Designing a minibinder against azurin

The binder covers a largely hydrophobic surface of azurin from Methylobacillus flagellatus, where loops and short helices present methionines and phenylalanines beside a histidine and a lysine. The 64-residue minibinder meets this surface with two helices.

Target sequence: ASNCEVNVSAGDSMAFNTRSIDIPKSCKEFTVNFAHTGTASKAGMGHNWVLARSADVNDLAKAGVEAGIDKNFIPPNDPRVLAYTPLVGGGEKTSVTFKPSILKDGESYSFYCSFAFHSFMMRGTVKLVD

Starting binder: MPTFKSREERYKWLAETYERVAERLDARLEASTSPRERERLLRRMDRAALAMHNHYLNYVREQQ

The two are predicted to dock like this:
């Protein structure tokens, strides 16, 4: 994978394969390839990858439970959601591409899974690096 | 524990109750610098997260 691309995965547990993602400032676009490596269904143990300011994660996760699975547990049209993949179940893959320029120096960013209540265990940091 | 009209309401209440537990654990983790304490808190968080997940699925199942 290129310097402007990362592979992230989660299986039949509430855990990502990584706790941090470094994004080079030189990347004009950055791609997250997300794979569900388990066998459980989307409704039973679905996962996704959502990017937000760290301070917004808990409120977004609560709003996501209210939005429901049909909305990927993501509140629709919420500007605090900076990038996201849809929910996937076992054996499925998805991706999202975004411009790192949406991230500001001095701000704290996180990725998390929006499936109901997963964000308490499933979150990590996103940092711009030289 | 409150009295519930249905199993659905009970499962929802349980999920929300463990959510409050998880929120308190998250706050303690944010404030903690002790590796031993953080390890204990993370184990409790894992259990709370699993409880929330299971009760939520039961809640959804009862709606069908």
């Amino acid at each position: 994978a290129s310097n402007c691309e990362v592979n992230v995965s989660a299986g039949d547990s509430m855990a990502f394969n990584t706790r941090s993602i470094d994004i080079p400032k030189s990347c004009k676009e950055f791609t997250v390839n997300f794979a569900h490596t388990g066998t459980a269904s989307k409704a039973g143990m679905g996962h996704n990858w959502v990017l937000a300011r760290s301070a917004d994660v808990n409120d977004l996760a609560k709003a996501g439970v209210e939005a429901g699975i049909d909305k990927n547990f993501i509140p629709p049209n919420d500007p605090r959601v900076l990038a996201y993949t849809p929910l996937v179940g076992g054996g499925e893959k998805t991706s999202v591409t975004f411009k790192p320029s949406i991230l500001k120096d001095g701000e704290s960013y996180s990725f998390y899974c929006s499936f109901a209540f997963h964000s308490f265990m499933m979150r990590g940091t996103v940092k711009l690096v030289d | 524990m409150p009295t519930f009209k249905s199993r659905e309401e009970r499962y929802k209440w349980l999920a929300e109750t463990y959510e409050r537990v998880a929120e308190r654990l998250d706050a303690r983790l944010e404030a903690s610098t002790s590796p031993r304490e953080r390890e204990r808190l993370l184990r409790r968080m894992d259990r709370a997260a699993l409880a929330m997940h299971n009760h939520y699925l039961n809640y959804v199942r009862e709606q069908q």

All structures here, and every gain, loss or tie, are computed rather than measured. Each candidate makes substitutions in the parent sequence, the best binder so far, and replaces it only by scoring above it.

1. Problem: What does A49T, in the binder's second helix, do?

Solution: It is predicted to be neutral, so A49 stays. Threonine keeps alanine's contact with target M14 and also reaches target M121, while binder L57 picks up target F115. These added contacts bring no evident advantage.

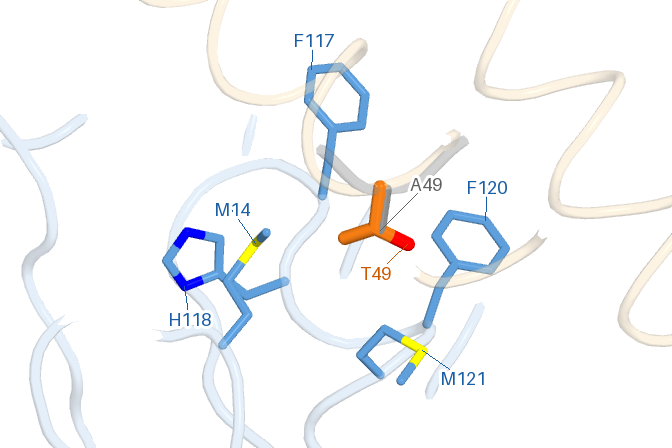
A49T near target M14 and M121, with the old side chain gray, the new one orange and target residues blue. Only one of the repeated predictions is pictured each time, with dashes for its possible hydrogen bonds; the discussion ignores those that don't recur across predictions.

2. Problem: How do M52F and L57F fare together in the second helix?

Solution: The candidate scores far below the parent sequence. Binder M52 lies against target F117 and F120, and binder L57 against target G44. With two phenylalanines, the binder cannot be placed reliably. The rings may crowd the interface, but either could be responsible.

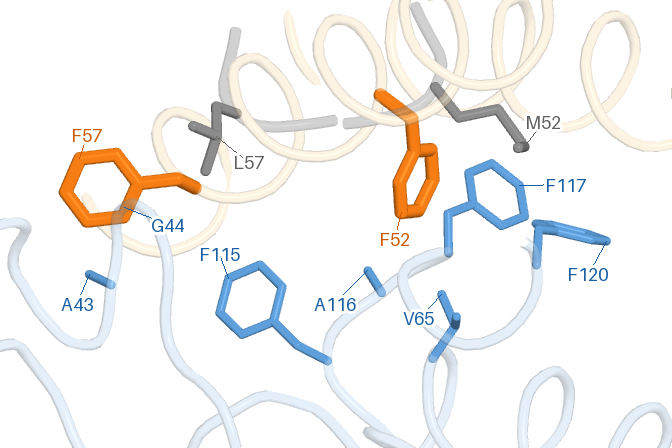
M52F and L57F with target G44, F117 and F120.

3. Problem: What follows from pairing E19I in the first helix with Y56L in the second?

Solution: The pair is predicted to diminish binding greatly. Binder E19 forms a salt bridge with target K62 and touches target F117 and F120, while binder Y56 nestles against target F73, A116 and F117. The new contacts are uncertain; losing the charge, the ring or both could explain the drop.

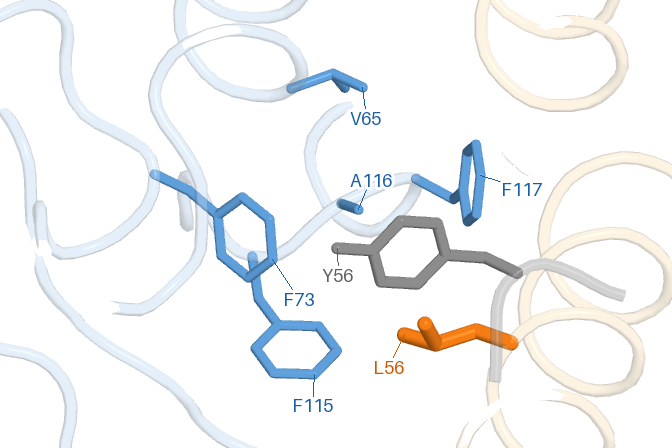
Y56L with target F73, A116 and F117.

4. Problem: What is the effect of E16D in the first helix with L50M in the second?

Solution: This candidate is superior by the score, and both substitutions are carried forward. Neither residue at binder position 16 makes a steady target contact. Binder M50 keeps leucine's contact with target M14 and adds target M45, and binder L57 gains target F115. Flexible methionine may fit the target's methionines well, although its contribution is not isolated.

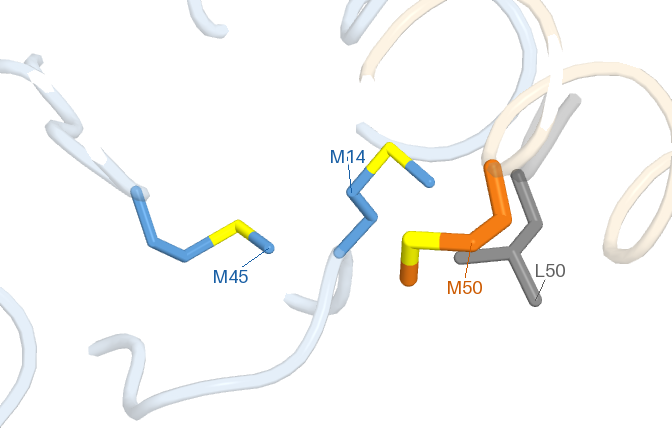
L50M with target M14 and M45.

5. Problem: How does M52W compare with the new parent sequence?

Solution: It is predicted to be strongly deleterious. Methionine rests on target F117 and F120, whereas tryptophan yields no trustworthy arrangement. Together with candidate 2, this suggests little room for a large ring at position 52.

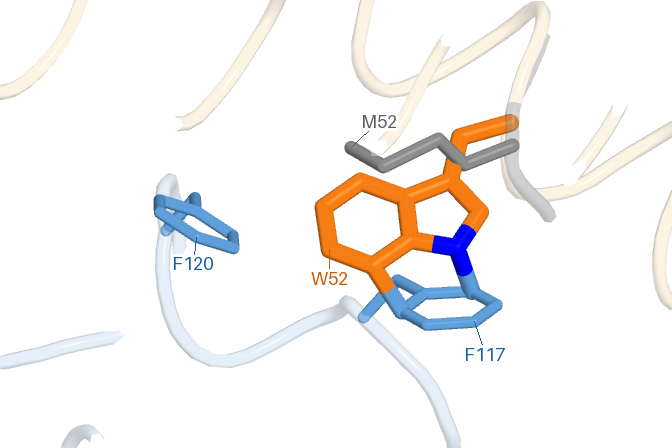
M52W with target F117 and F120.

6. Problem: Does M45L, in the binder's second helix, make a difference?

Solution: It scores about level, and methionine stays. Leucine covers the same target residues, F120 and M121, though binder H53 loses its packing against target H118. Either nonaromatic, hydrophobic side chain seems adequate here.

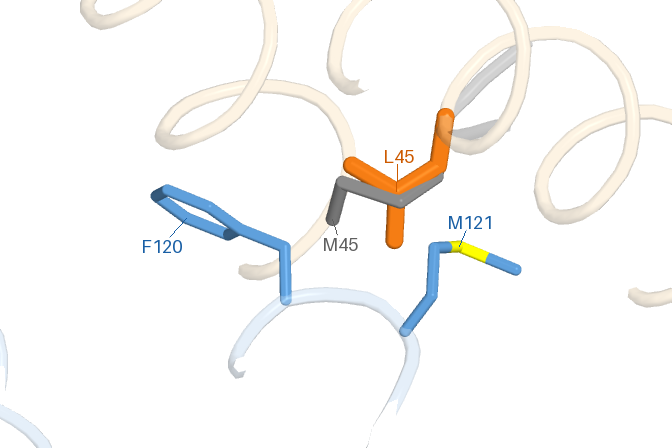
Binder M45L with target F120 and M121.

7. Problem: What happens with E23K and D26H in the first helix?

Solution: The candidate is far inferior by the score. Binder E23 forms a salt bridge with target K62 and leans on target F120, while binder D26 only grazes target N58. No dependable complex emerges after the substitutions. Repulsion between the new lysine and target K62 is plausible, but D26H may contribute.

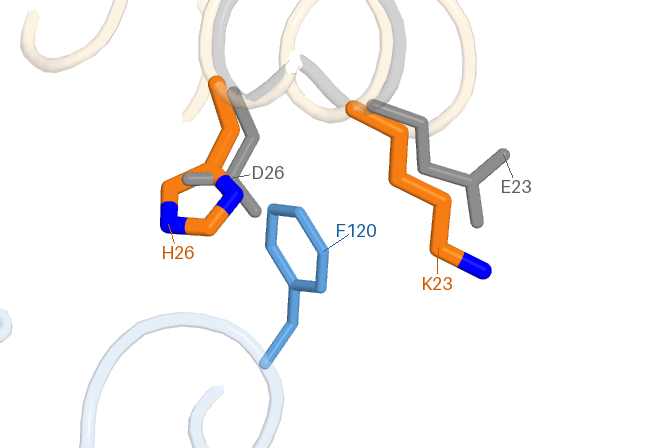
E23K and D26H near target F120, with the old binder superimposed on the new pose.

8. Problem: What comes of combining E23L with M45L?

Solution: The combination is predicted to be neutral and is not kept. Binder L23 loses the salt bridge but still touches target F120, and binder L45 covers target F120 and M121. Elsewhere, binder D26 gains a salt bridge with target R123, binder R38 approaches the like-charged target R19, and binder L57 loses target F115. The bridge from position 23 appears dispensable, perhaps because the new one compensates.

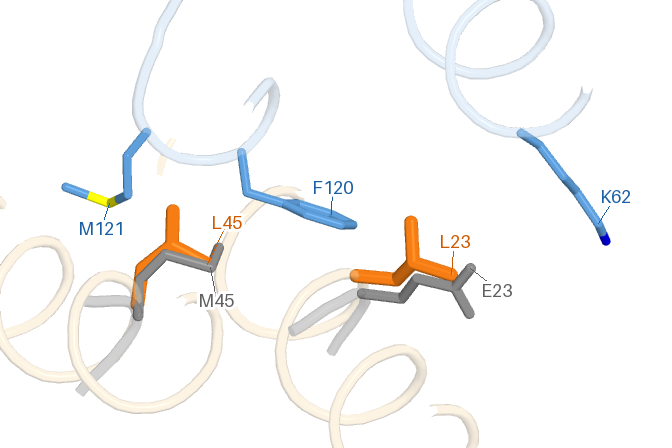
Binder M45L and E23L with target K62, F120 and M121.

9. Problem: How does H53T in the second helix fare?

Solution: It is predicted to diminish binding sharply. Binder H53 sits against target M45, F115 and H118, and hydrogen-bonds to both target H118 and the backbone of target G44. The threonine variant has no reliable placement; its short side chain probably cannot span these partners.

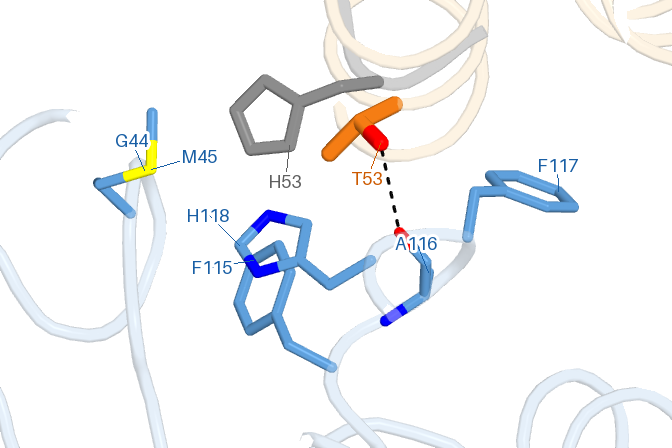
H53T with target G44, M45, F115 and H118.

10. Problem: What does Y56M do?

Solution: It scores far below the parent sequence. Tyrosine contacts target F73, A116 and F117, while methionine leaves the binding geometry unresolved. A broad ring probably suits these target phenylalanines better, which also fits the candidate containing Y56L.

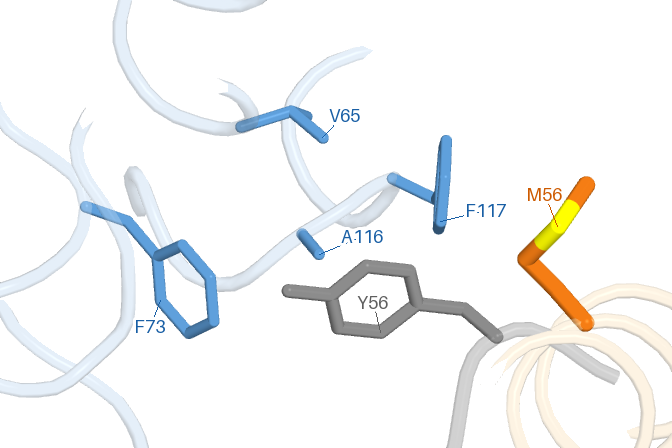
Y56M with target F73, A116 and F117.

11. Problem: How does the binder respond to M45Y?

Solution: The substitution is predicted to be highly deleterious. Methionine lies against target F120 and M121, but tyrosine gives no convincing complex. Since leucine is tolerated, the ring's bulk or its polar hydroxyl may be the obstacle.

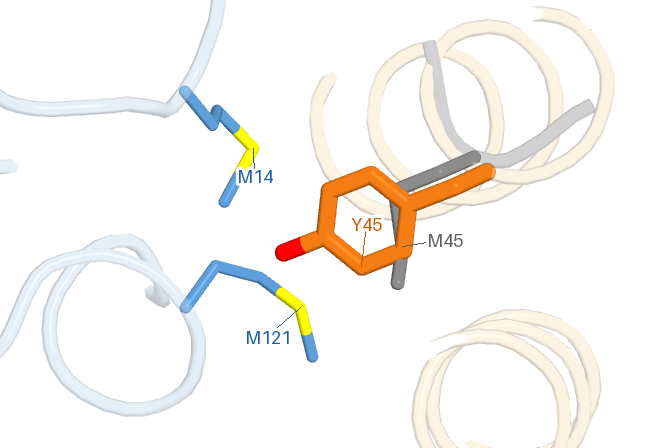
Binder M45Y near target M14 and M121, with the old binder superimposed on the new pose.

12. Problem: What is the effect of reversing a charge with E19K?

Solution: By the score, this candidate is far inferior. Glutamate pairs with target K62 and lies along target F117 and F120; lysine's contacts cannot be assigned with confidence. Trading attraction to target K62 for repulsion is a likely cause, and candidate 3 also lacks this acid.

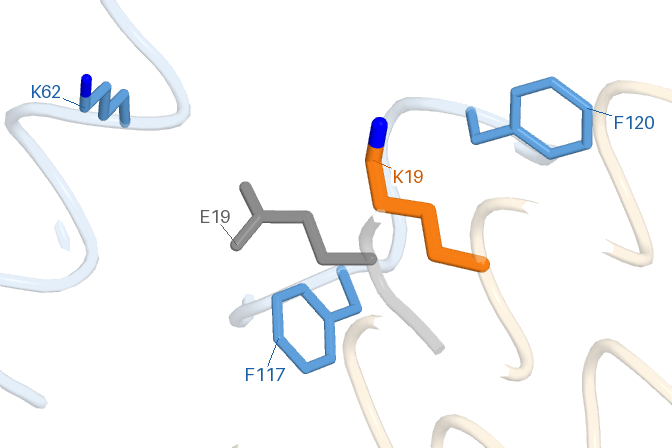
E19K with target K62, F117 and F120.

13. Problem: What does M50H do in the second helix?

Solution: It is predicted to be beneficial and joins the parent sequence. Histidine keeps the contact with target M14 but gives up target M45, and binder A49 also loses its contact with target M14. The contacts do not explain the gain, though they suggest that position 50 need not reach target M45.

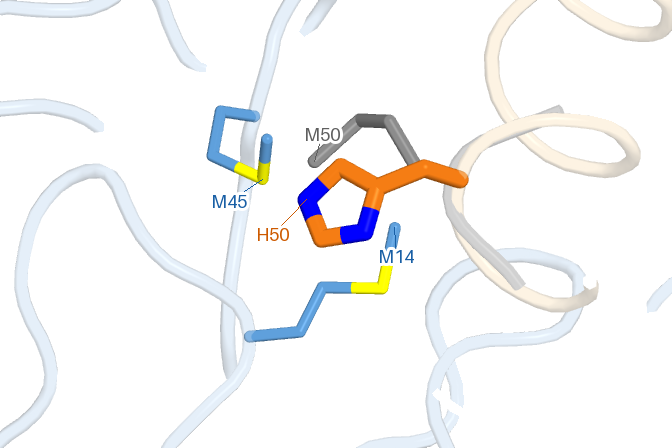
M50H with target M14 and M45.

14. Problem: What happens when M52G removes a side chain from the second helix?

Solution: It is predicted to boost binding greatly and is carried forward. Methionine presses on target F117 and F120, whereas glycine only brushes F117; binder E19 also loses target F120. Glycine usually costs helix stability, but here less bulk may let the helix settle better against the target. That inference fits the poor scores of the candidates with phenylalanine or tryptophan here.

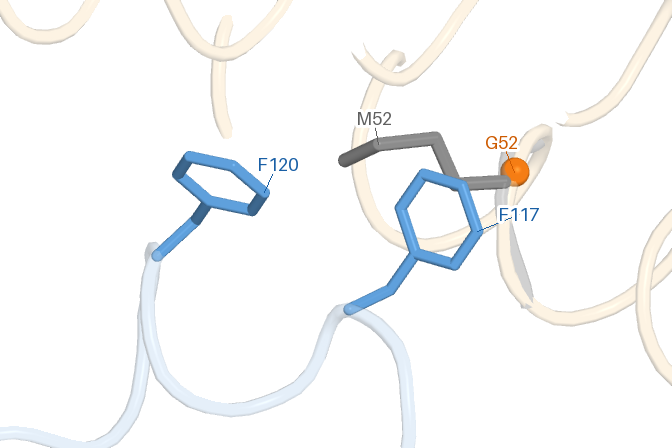
M52G with target F117 and F120.

15. Problem: How does H53W compare with this parent sequence?

Solution: It scores about the same, so H53 stays. Tryptophan retains histidine's contacts with target M14, M45 and F115 and the hydrogen bond to the target G44 backbone. It exchanges both interactions with target H118 for contact with target F117, while binder Y56 gains target V65. Given the threonine result, a ring that can donate a hydrogen bond seems to matter.

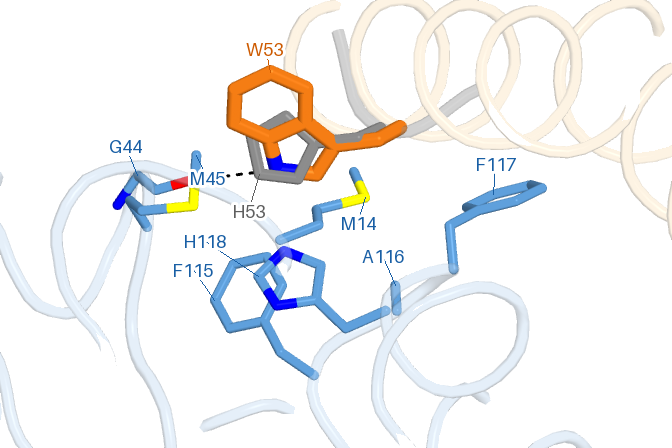
H53W with target M14, G44, M45, F115, F117 and H118.

The best design overall is candidate 14. It carries E16D, L50H and M52G relative to the starting binder, scores far above it and has a confidently predicted interface.

Final binder: MPTFKSREERYKWLADTYERVAERLDARLEASTSPRERERLLRRMDRAAHAGHNHYLNYVREQQ

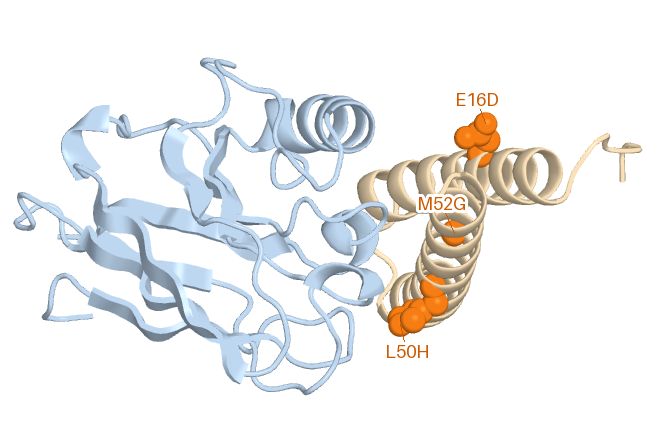
The final complex, with the target pale blue, the binder pale orange and the substitutions E16D, L50H and M52G as orange spheres.

The predictions favor a second helix built around two rings: a hydrogen-bonding histidine or tryptophan at position 53, reaching the target G44 backbone, and tyrosine at 56, against target F73, A116 and F117. They also favor glycine at 52, histidine at 50 beside target M14, and methionine or leucine at binder position 45 against target F120 and M121. Binder L57 covers target G44 and F115, though it is never varied alone.

On the first helix, the predictions favor glutamate at 19 facing target K62, while position 23 can meet target F120 with glutamate or, alongside M45L, leucine. They argue against bulky rings at binder positions 45 and 52, threonine at 53, a nonaromatic residue at 56, and lysine at 19 or, less certainly, at 23.